# Reading an interface by mutation: a minibinder on TcmP

The surface covered here belongs to the three-Cys-motif partner protein TcmP from Burkholderiaceae. It combines an exposed strand (Q49 to D54), helical residues between V24 and K45, and a greasy patch around L55, F56, F93 and A95. Charged side chains, notably K28, D91 and K119, are scattered among them.

Target sequence: MASTTKIVYDPADGLPVMEVGRWVTEEKHRIIKRYIDASWATRRKYKFQRTYVDLFAGTGRVKIKHTPVFADGGPLAAWNMAQQRPGTFSDFFIADAEPKFLEACDARLRKLGVPVHSKVGRADHTY

The binder is a 78-residue minibinder. Its first strand, K2 to F10, runs along the target's exposed strand, with backbone hydrogen bonds from T3, I5 and N7. Its two helices cover much of the greasy patch, and its second strand, including Y66 to E74, meets the target's helical residues.

Starting design: GKTIIVNADFVVSDDKKFEKREKRAEKIFEDLIKERPEFEKAKKAFFKELREDRKKYKEAKKSLGYSNITVTVEVPFN

A model of the two together, with the target as the first chain:
Amino acid sequence: MASTTKIVYDPADGLPVMEVGRWVTEEKHRIIKRYIDASWATRRKYKFQRTYVDLFAGTGRVKIKHTPVFADGGPLAAWNMAQQRPGTFSDFFIADAEPKFLEACDARLRKLGVPVHSKVGRADHTY
Amino acid sequence: GKTIIVNADFVVSDDKKFEKREKRAEKIFEDLIKERPEFEKAKKAFFKELREDRKKYKEAKKSLGYSNITVTVEVPFN
């Protein structure tokens, strides 16, 4: 069966995006912000290594369905929200099953200076 | 101290899609743990939270209409 993949691009950087619903994006941002703010308040006294892990990072940027609006996905939202407070992340681990999506997320993070480690979520090996 | 924040989205309205992502999450954690053993604690906390969040979704499903959840945990380690 031939699969037709519809790839949408963010005009700001020319990289792929995923289309998502507005509610999913807003809820994701709210939850991430809550944990980053709580984490900062609780651990600001420490010498820090804070690692962010996104198991299904996607492309890093999304387009809100039925609108011309583009928004940050999980990893970029986490990084940008953390920059608003002292004690940002020391490194990122991102994963996704689709290499092209992960490559876009990786590129977006590296452009912001994020120390990112990409893990393609494919079956690496069978013996 | 050090901490790990783990984030992932799941489709909770479709058990087959949910279980597929659950298996992928376990596989990704296996790879992460090989690279850094401290991810073992993060895995345990993540799946505990995932199970709790799915339970909350199922209890609320009539009133909310959600098809997705975001699971986020923060785990300290040494």
């Amino acid at each position: 069966m031939a699969s037709t993949t519809k790839i949408v691009y963010d005009p700001a950087d020319g990289l792929p995006v995923m289309e998502v619903g507005r509610w999913v994006t807003e809820e994701k941002h709210r939850i991430i912000k809550r944990y980053i703010d709580a984490s900062w308040a609780t651990r600001r006294k420490y010498k820090f290594q804070r690692t962010y892990v996104d198991l299904f990072a996607g492309t890093g940027r999304v387009k809100i369905k039925h609108t011309p609006v583009f928004a940050d996905g999980g990893p970029l939202a986490a990084w940008n929200m953390a920059q608003q407070r002292p004690g940002t992340f020391s490194d990122f681990f991102i994963a996704d099953a689709e290499p092209k999506f992960l490559e876009a997320c990786d590129a977006r993070l590296r452009k912001l200076g994020v120390p990112v480690h990409s893990k393609v979520g494919r079956a690496d090996h069978t013996y | 101290g050090k901490t790990i924040i783990v984030n992932a989205d799941f489709v909770v309205s479709d058990d087959k899609k949910f279980e597929k992502r659950e298996k992928r999450a376990e596989k990704i954690f296996e790879d992460l743990i090989k690279e850094r053993p401290e991810f073992e604690k993060a895995k345990k906390a993540f799946f505990k939270e995932l199970r709790e969040d799915r339970k909350k979704y199922k209890e609320a499903k009539k009133s909310l209409g959600y098809s997705n959840i975001t699971v986020t945990v923060e785990v300290p380690f040494n």

All structures and binding effects described here were computed with a structure prediction model that scored the interface; none was measured. Each mutant was compared with the best design so far, called the reference, which at first was the starting design.

## 1. Y66R, T72M and F77N

Two of these mutations, Y66R and T72M, fell on the binder's second strand, and F77N in the loop near its end. Together they outperformed the starting design in silico, and the mutant became the new reference.

Y66 had packed against the target's W23. R66 kept that contact and added a salt bridge with the target's E27, a sensible match of opposite charges. T72 had touched the target's I31 and Y35, with a backbone hydrogen bond to Y35; M72 lay against Y35 and S39 instead, without that bond. Residue 77 had no lasting contact before or after. Elsewhere, the binder's I5 reached the target's I36, N7 hydrogen-bonded to D54, and D9 packed against K28. Because the mutations came together, their separate shares are unknown.

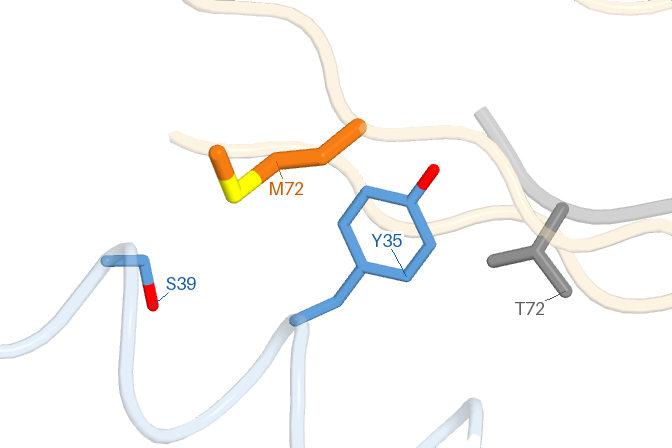
Close-up of T72M, with the old side chain in gray, the new one in orange and the target's Y35 and S39 in blue; the old binder is laid onto the new pose. Dashes in these pictures mark polar contacts in a single prediction; some don't hold up in repeat predictions, and the text doesn't count them.

## 2. F10N, K23P and L32M

F10N changed the binder's first strand, while K23P and L32M changed its first helix. This mutant was predicted to be very harmful, so the reference stayed as it was.

In the reference, F10 packed against the target's F56 and L32 against F93, while K23 had no stable partner. The model could not place the mutant reliably, so its new contacts cannot be read. One likely contributor is K23P, since proline tends to interrupt helices, but the three mutations were not separated.

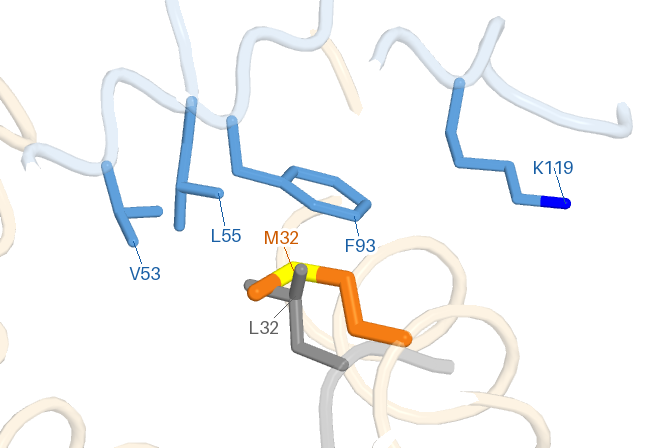
Close-up of L32M, with the target's V53, L55, F93 and K119.

## 3. V6E, K23Y and L64Q

Here V6E altered the first strand, K23Y the first helix and L64Q a loop. Predicted affinity fell steeply, and the reference was kept.

V6 had rested against the target's V53 and L55, both hydrophobic. K23 and L64 had made no lasting contact with the target. No dependable binding pose emerged for the mutant, so the reason must be inferred: glutamate's negative charge probably suited the V53 and L55 surface poorly.

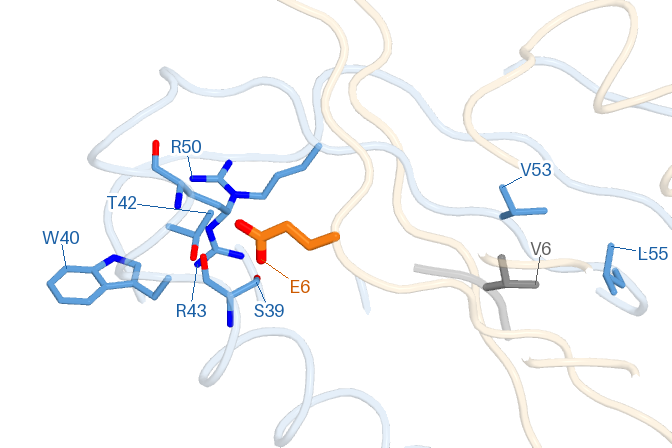
Close-up of V6E, with the variant laid onto the earlier design's pose and the target's S39, W40, T42, R43, R50, V53 and L55 drawn.

## 4. V6G, F10Y and R21I

V6G and F10Y both sat on the first strand, and R21I on the first helix. The mutant underperformed the reference in silico by a wide margin and was not carried forward.

Before the change, V6 covered the target's V53 and L55, while F10 and R21 both packed against F56. Where those side chains went afterwards is unclear, because the predicted complex was not trustworthy. Glycine has no side chain with which to cover V53 and L55, which may have contributed. The effects of F10Y and R21I cannot be told apart from it.

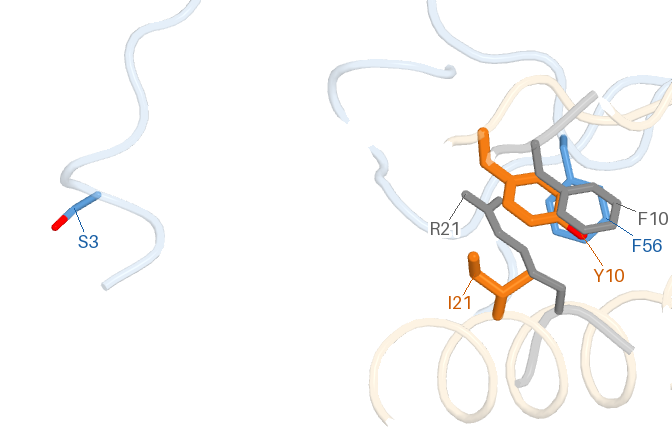
Close-up of F10Y and R21I, with the target's S3 and F56.

## 5. V6F, K27E and F46L

These mutations fell on the first strand (V6F), the first helix (K27E) and the second helix (F46L). In combination they were predicted to be severely harmful, leaving the reference unchanged.

F6 still packed against the target's V53 but lost L55, and L46 only grazed L55, where F46 had packed firmly. E27 of the binder, replacing a lysine without a stable partner, brushed the target's R122. D31 gained contact with K119, but T70 lost its backbone hydrogen bond to Y35, and M72 lost S39. Weaker cover over L55, from two positions at once, is a reasonable explanation, though not an isolated one.

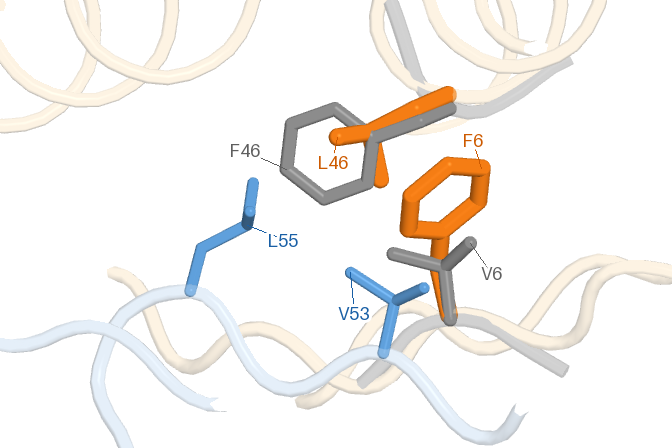
Close-up of V6F and F46L, with the target's V53 and L55.

## 6. R24T, E35Y and L64S

R24T and E35Y were on the first helix, and L64S was in a loop. The trio was predicted to be harmless: the mutant scored about level with the reference, which remained in place.

R24 had lain against the target's F56, A97 and G121; the shorter T24 kept only F56. E35 had formed a salt bridge with K119, whereas Y35 of the binder packed against F93. Position 64 had no lasting contact either way. The new aromatic contact with F93 may have made up for the lost charge pair, although the mutations were tested only together.

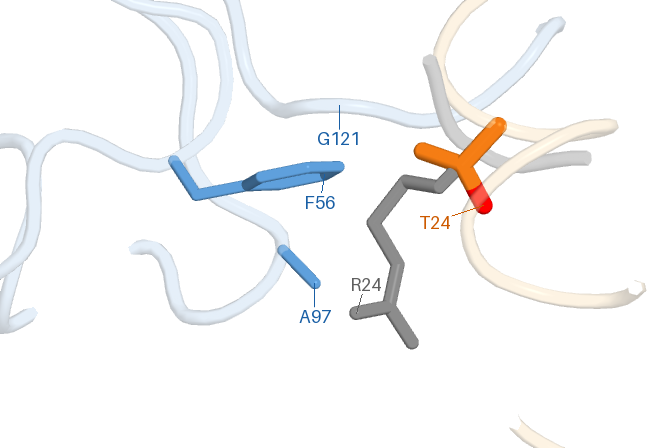
Close-up of R24T, with the target's F56, A97 and G121.

## 7. I5V

This single mutation sat in the middle of the first strand's contact region. It was predicted to be harmless, and the reference was retained.

V5 kept the backbone hydrogen bonds with the target's T51 and V53, and still packed against Y52 and F89. It lost I5's contacts with Y35 and I36. Nearby, the binder's I28 gained V120, N7 lost I32, and T70 lost its backbone bond to Y35. Valine is only slightly smaller than isoleucine and equally hydrophobic, which probably explains the small effect.

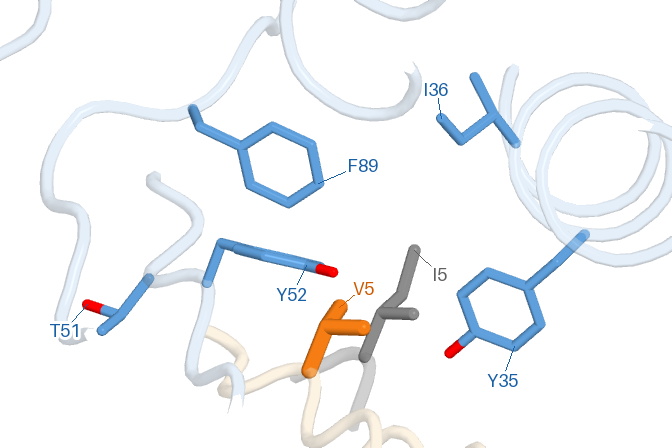
Close-up of I5V, with the target's Y35, I36, T51, Y52 and F89.

## 8. I4S

I4S lay next door on the same strand. Alone, it caused a large drop in predicted affinity, so the reference stood.

The direct contacts do not explain this. I4 had only grazed the target's T51 and V53, and S4 still grazed T51. Around it, N7 gained a hydrogen bond to Y52 and M72 reached I32, while I5 lost I36, N7 lost I32, and D9 no longer packed against K28. Perhaps I4 served the binder's own hydrophobic packing, which the small, polar serine could not do, but the contacts cannot confirm it.

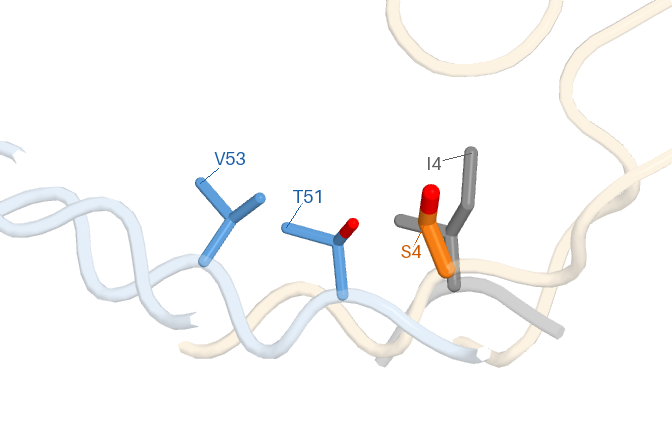
Close-up of I4S, with the target's T51 and V53.

## 9. D9E, E35D and F46L

D9E was on the first strand, E35D on the first helix and F46L on the second. The mutant was predicted to be harmful, to a clear but not extreme degree, and the reference was kept.

Both charge pairs survived: E9 with the target's K28, and D35 with K119. E9 did lose the packing D9 had made against K28. L46 again only brushed L55. The binder's K2 gained a salt bridge with D91 and N7 a hydrogen bond to Y52, but I5 lost I36 and Y52, and N7 lost I32. Leucine's smaller side chain probably covered L55 less well than phenylalanine, though the loss cannot be pinned on F46L alone.

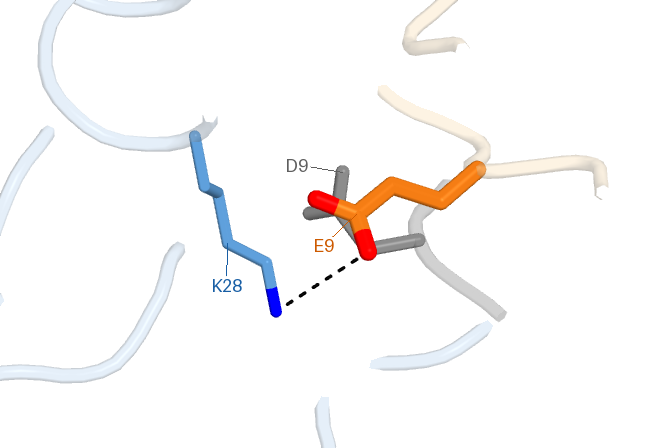
Close-up of D9E, with the target's K28.

## 10. D31Y

On the first helix, D31Y replaced an acidic side chain with an aromatic one. Predicted affinity was essentially unchanged, and the mutation was not carried forward.

D31 had no stable partner, while Y31 packed against the target's H125. The binder's E35 gained contact with V120 but lost its salt bridge with K119. I5 also lost I36, and N7 its hydrogen bond to D54. The aromatic contact may simply have been balanced by these losses.

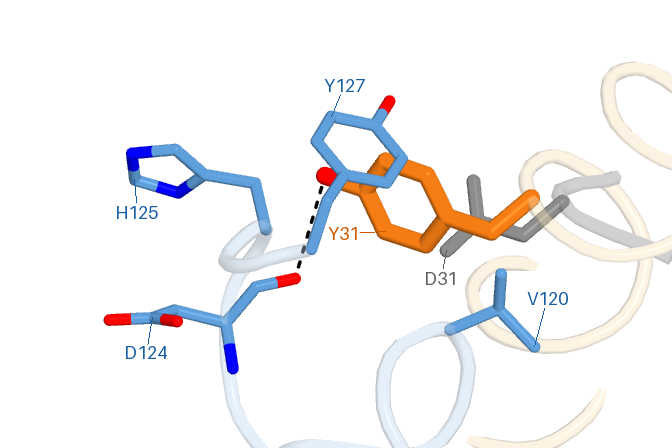
Close-up of D31Y, with the target's V120, D124, H125 and Y127.

## 11. T3N, V6T and F46Q

T3N and V6T changed the first strand, and F46Q the second helix. The combination was predicted to be highly harmful, and the reference was left untouched.

T3 had exchanged backbone hydrogen bonds with the target's Q49 and T51 and packed against R50. V6 had covered V53 and L55, and F46 had also packed against L55. The mutant's pose was too uncertain to show what replaced these contacts. Polar side chains at positions 6 and 46 were probably a poor match for hydrophobic L55, but the contribution of T3N remains open.

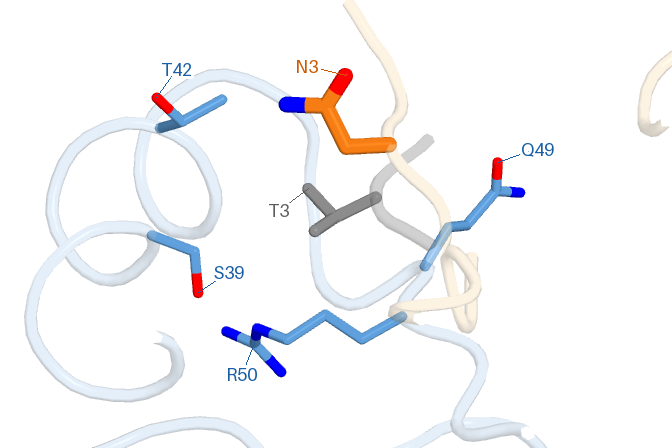
Close-up of T3N, with the variant laid onto the earlier design's pose and the target's S39, T42, Q49 and R50 drawn.

## 12. I5F, F10M and A25R

I5F and F10M were on the first strand, and A25R on the first helix. In silico, the mutant fell far short of the reference, which was kept.

F5 retained the backbone bonds with the target's T51 and V53 and the contacts with Y35, Y52 and F89, exchanging I36 for S39 and R43. M10, however, had no lasting contact, where F10 had packed against F56. R25 packed against L55, which A25 had only brushed. T3 gained Y46, D9 gained F56 and L32 gained K119, but A8 and R24 lost F56, and I28 lost L55. Thinner cover over F56 is one plausible cause; I5F and A25R cannot be cleared.

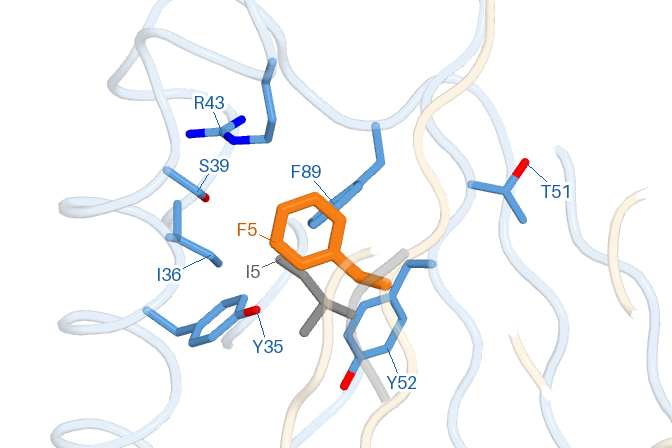
Close-up of I5F, with the target's Y35, I36, S39, R43, T51, Y52 and F89.

## 13. T3R, L32F and E35Q

T3R lay on the first strand, with L32F and E35Q on the first helix. Predicted affinity fell sharply, and the reference did not change.

R3 packed against the target's F48 and kept backbone bonding with Q49, but lost T51 and R50. F32 held on to F93 and added V53. Q35 merely skimmed F93 and K119, without E35's salt bridge. K2 lost Q49, I5 lost I36 and N7 lost I32. A positively charged side chain was probably unwelcome near the target's R50, though three simultaneous mutations leave the blame shared.

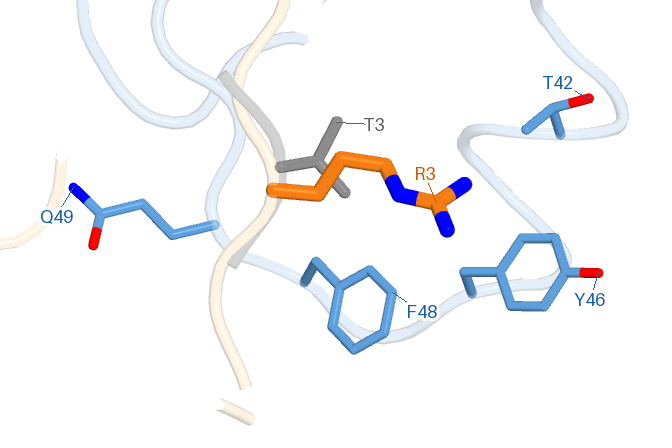
Close-up of T3R, with the old binder laid onto the new pose and the target's T42, Y46, F48 and Q49 drawn.

## 14. T3I

T3I put isoleucine at the same first-strand position, this time alone. The mutation was predicted to be clearly helpful, and the mutant became the new reference.

I3 kept both backbone hydrogen-bonding partners, the target's Q49 and T51. Its side chain packed against T42, R43 and Y46 as well as R50, the only one T3 had packed against. On the second strand, M72 gained a backbone hydrogen bond to Y35 and contact with T42, which E74 also reached. There were losses too: R66 gave up its salt bridge with E27, T70 its backbone bond to Y35, and M72 its contact with S39. The larger hydrophobic side chain probably helped by covering more of the target.

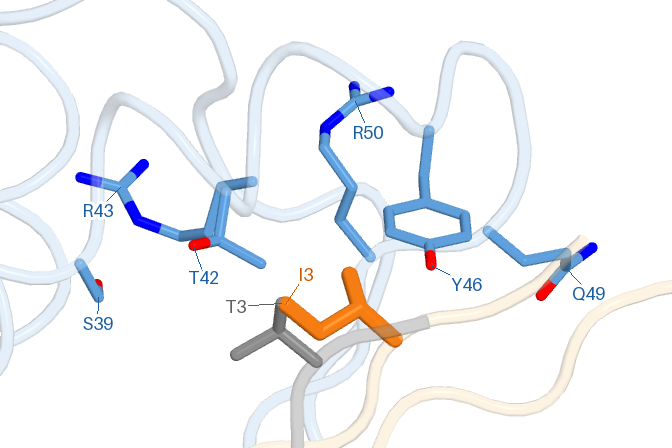
Close-up of T3I, with the target's S39, T42, R43, Y46, Q49 and R50.

## 15. I3V, R24S and R36I

I3V affected the first strand, R24S the first helix and R36I the loop after it. Against the new reference this mutant was predicted to be neutral, and it was not adopted.

V3 kept the backbone bonds and the contacts with the target's R43, Y46 and R50, losing only T42. S24 gave up F56 and A97 but hydrogen-bonded through its side chain to the backbone of G121. I36 kept F93 and lost R36's salt bridge with D91. D9 also lost its salt bridge with K28. Valine's hydrophobic character probably preserved most of what I3 offered.

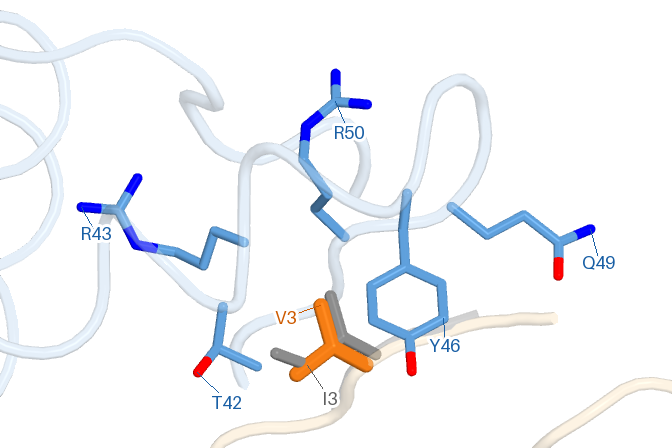
Close-up of I3V, with the target's T42, R43, Y46, Q49 and R50.

## 16. L32F

L32F, on the first helix, was now tested by itself. It was predicted to be harmless, with no change of reference.

F32 kept L32's contacts with the target's F93 and K119 and added V53. E35 gained a hydrogen bond to H117, while I5 lost Y52. Both side chains are hydrophobic, which probably explains the tolerance. The result also makes L32F a less likely main cause of the earlier loss alongside T3R and E35Q.

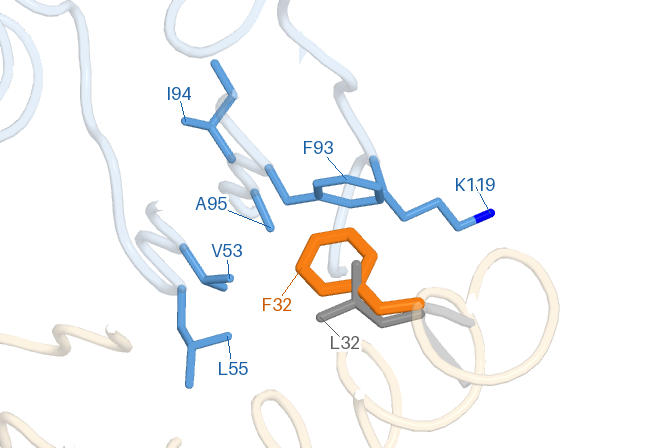
Close-up of L32F, with the target's V53, L55, F93, I94, A95 and K119.

## 17. V6I

V6I exchanged one branched hydrophobic residue for another on the first strand. In silico it matched the reference, which was retained.

I6 made the same contacts as V6, with the target's V53 and L55. The only listed loss was elsewhere, between the binder's F39 and the target's T51. The similar shape and greasy character of the two residues probably account for the even result.

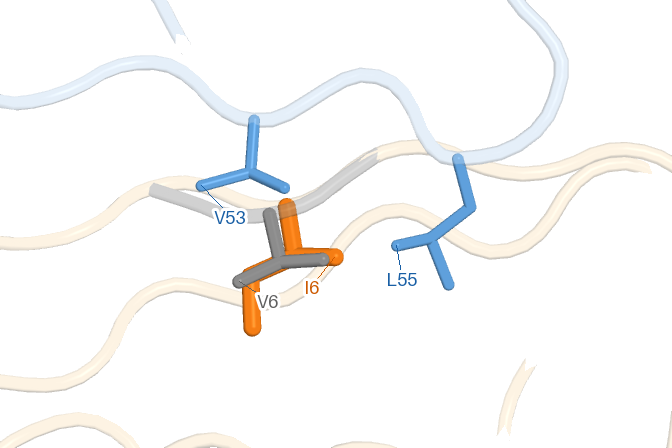
Close-up of V6I, with the target's V53 and L55.

## 18. A8P

A8P placed a proline near the end of the first strand's contact region. By itself it was predicted to be strongly harmful, and the reference stayed.

A8 had packed against the target's L55 and F56. With P8, the model settled on no reliable arrangement, so the fate of those contacts is unknown. Proline restricts the backbone and lacks its usual hydrogen-bonding NH group, which probably disturbed the strand.

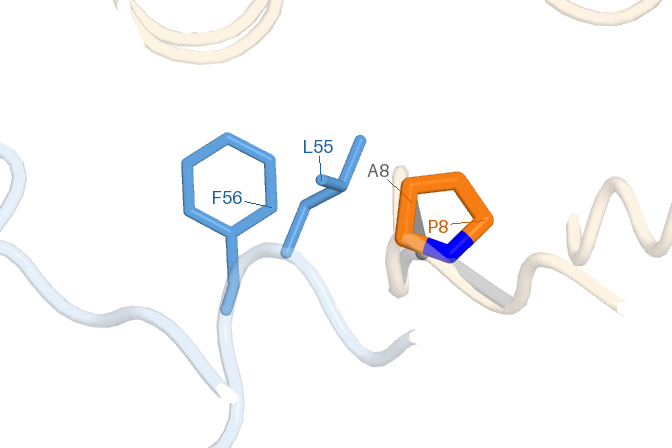
Close-up of A8P, with the target's L55 and F56.

## 19. F29M

F29M replaced an aromatic side chain on the first helix with a flexible one. The mutation was predicted to be harmless, and the reference was kept.

M29 still packed against the target's L55, just as F29 had. D9 lost its salt bridge with K28, without a noticeable overall penalty. Methionine is also large and hydrophobic, so it probably remained an adequate partner for L55.

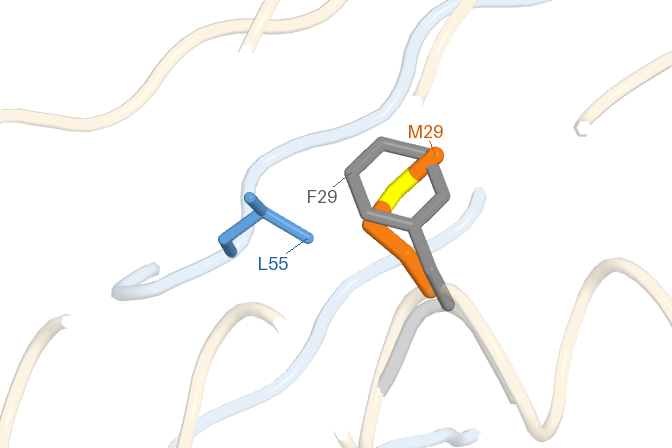
Close-up of F29M, with the target's L55.

## The final design

The overall best was the T3I mutant, which also carried Y66R, T72M and F77N. It was predicted to bind better than the starting design.

Final design: GKIIIVNADFVVSDDKKFEKREKRAEKIFEDLIKERPEFEKAKKAFFKELREDRKKYKEAKKSLGRSNITVMVEVPNN

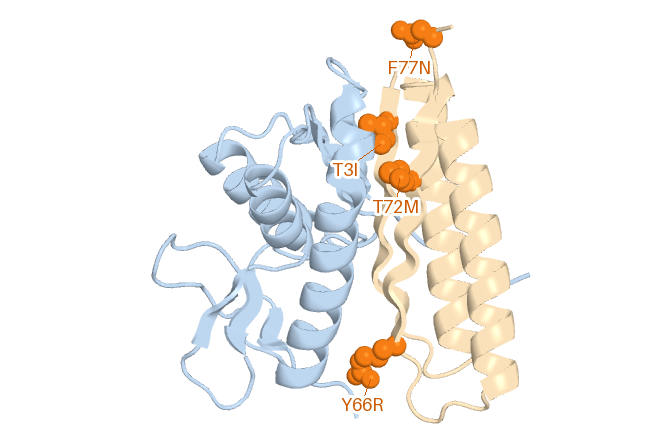
The whole final complex, with the target in pale blue, the binder in pale orange and the side chains that differ from the start as orange spheres.

## What this target wants from a binder

The predictions favor a first strand that keeps its backbone pairing with the target's Q49, T51, V53 and L55 while presenting hydrophobic side chains. Position 3 is the clearest case: isoleucine beat threonine on its own, and valine, tested with other mutations, held level. Asparagine and arginine appeared only in failing combinations.

Position 6, facing V53 and L55, favors a branched hydrophobic residue. Valine and isoleucine were equivalent, while glutamate, glycine, threonine and phenylalanine all occurred in much poorer mutants, never alone. Position 5 accepts isoleucine or valine; phenylalanine there remains doubtful. Isoleucine at position 4 is worth keeping despite its slight contact with the target, and proline at position 8 is best avoided.

Around L55, F56 and F93, the predictions favor large hydrophobic side chains. Position 32 accepts leucine or phenylalanine, and position 29 phenylalanine or methionine. Phenylalanine at positions 10 and 46 looks prudent, since every mutant that replaced either one fared worse, although always with other changes.

Charge pairs appear useful but individually negotiable. E35 with K119, D9 with K28 and R36 with D91 each disappeared from at least one mutant that scored level. On the second strand, R66 and M72 arrived in a helpful combination with N77, but their separate value is unproven, and R66's salt bridge was absent from the final design. The safest course is to preserve the first strand, fill the greasy patch, and avoid placing charge or proline where the strand meets the target.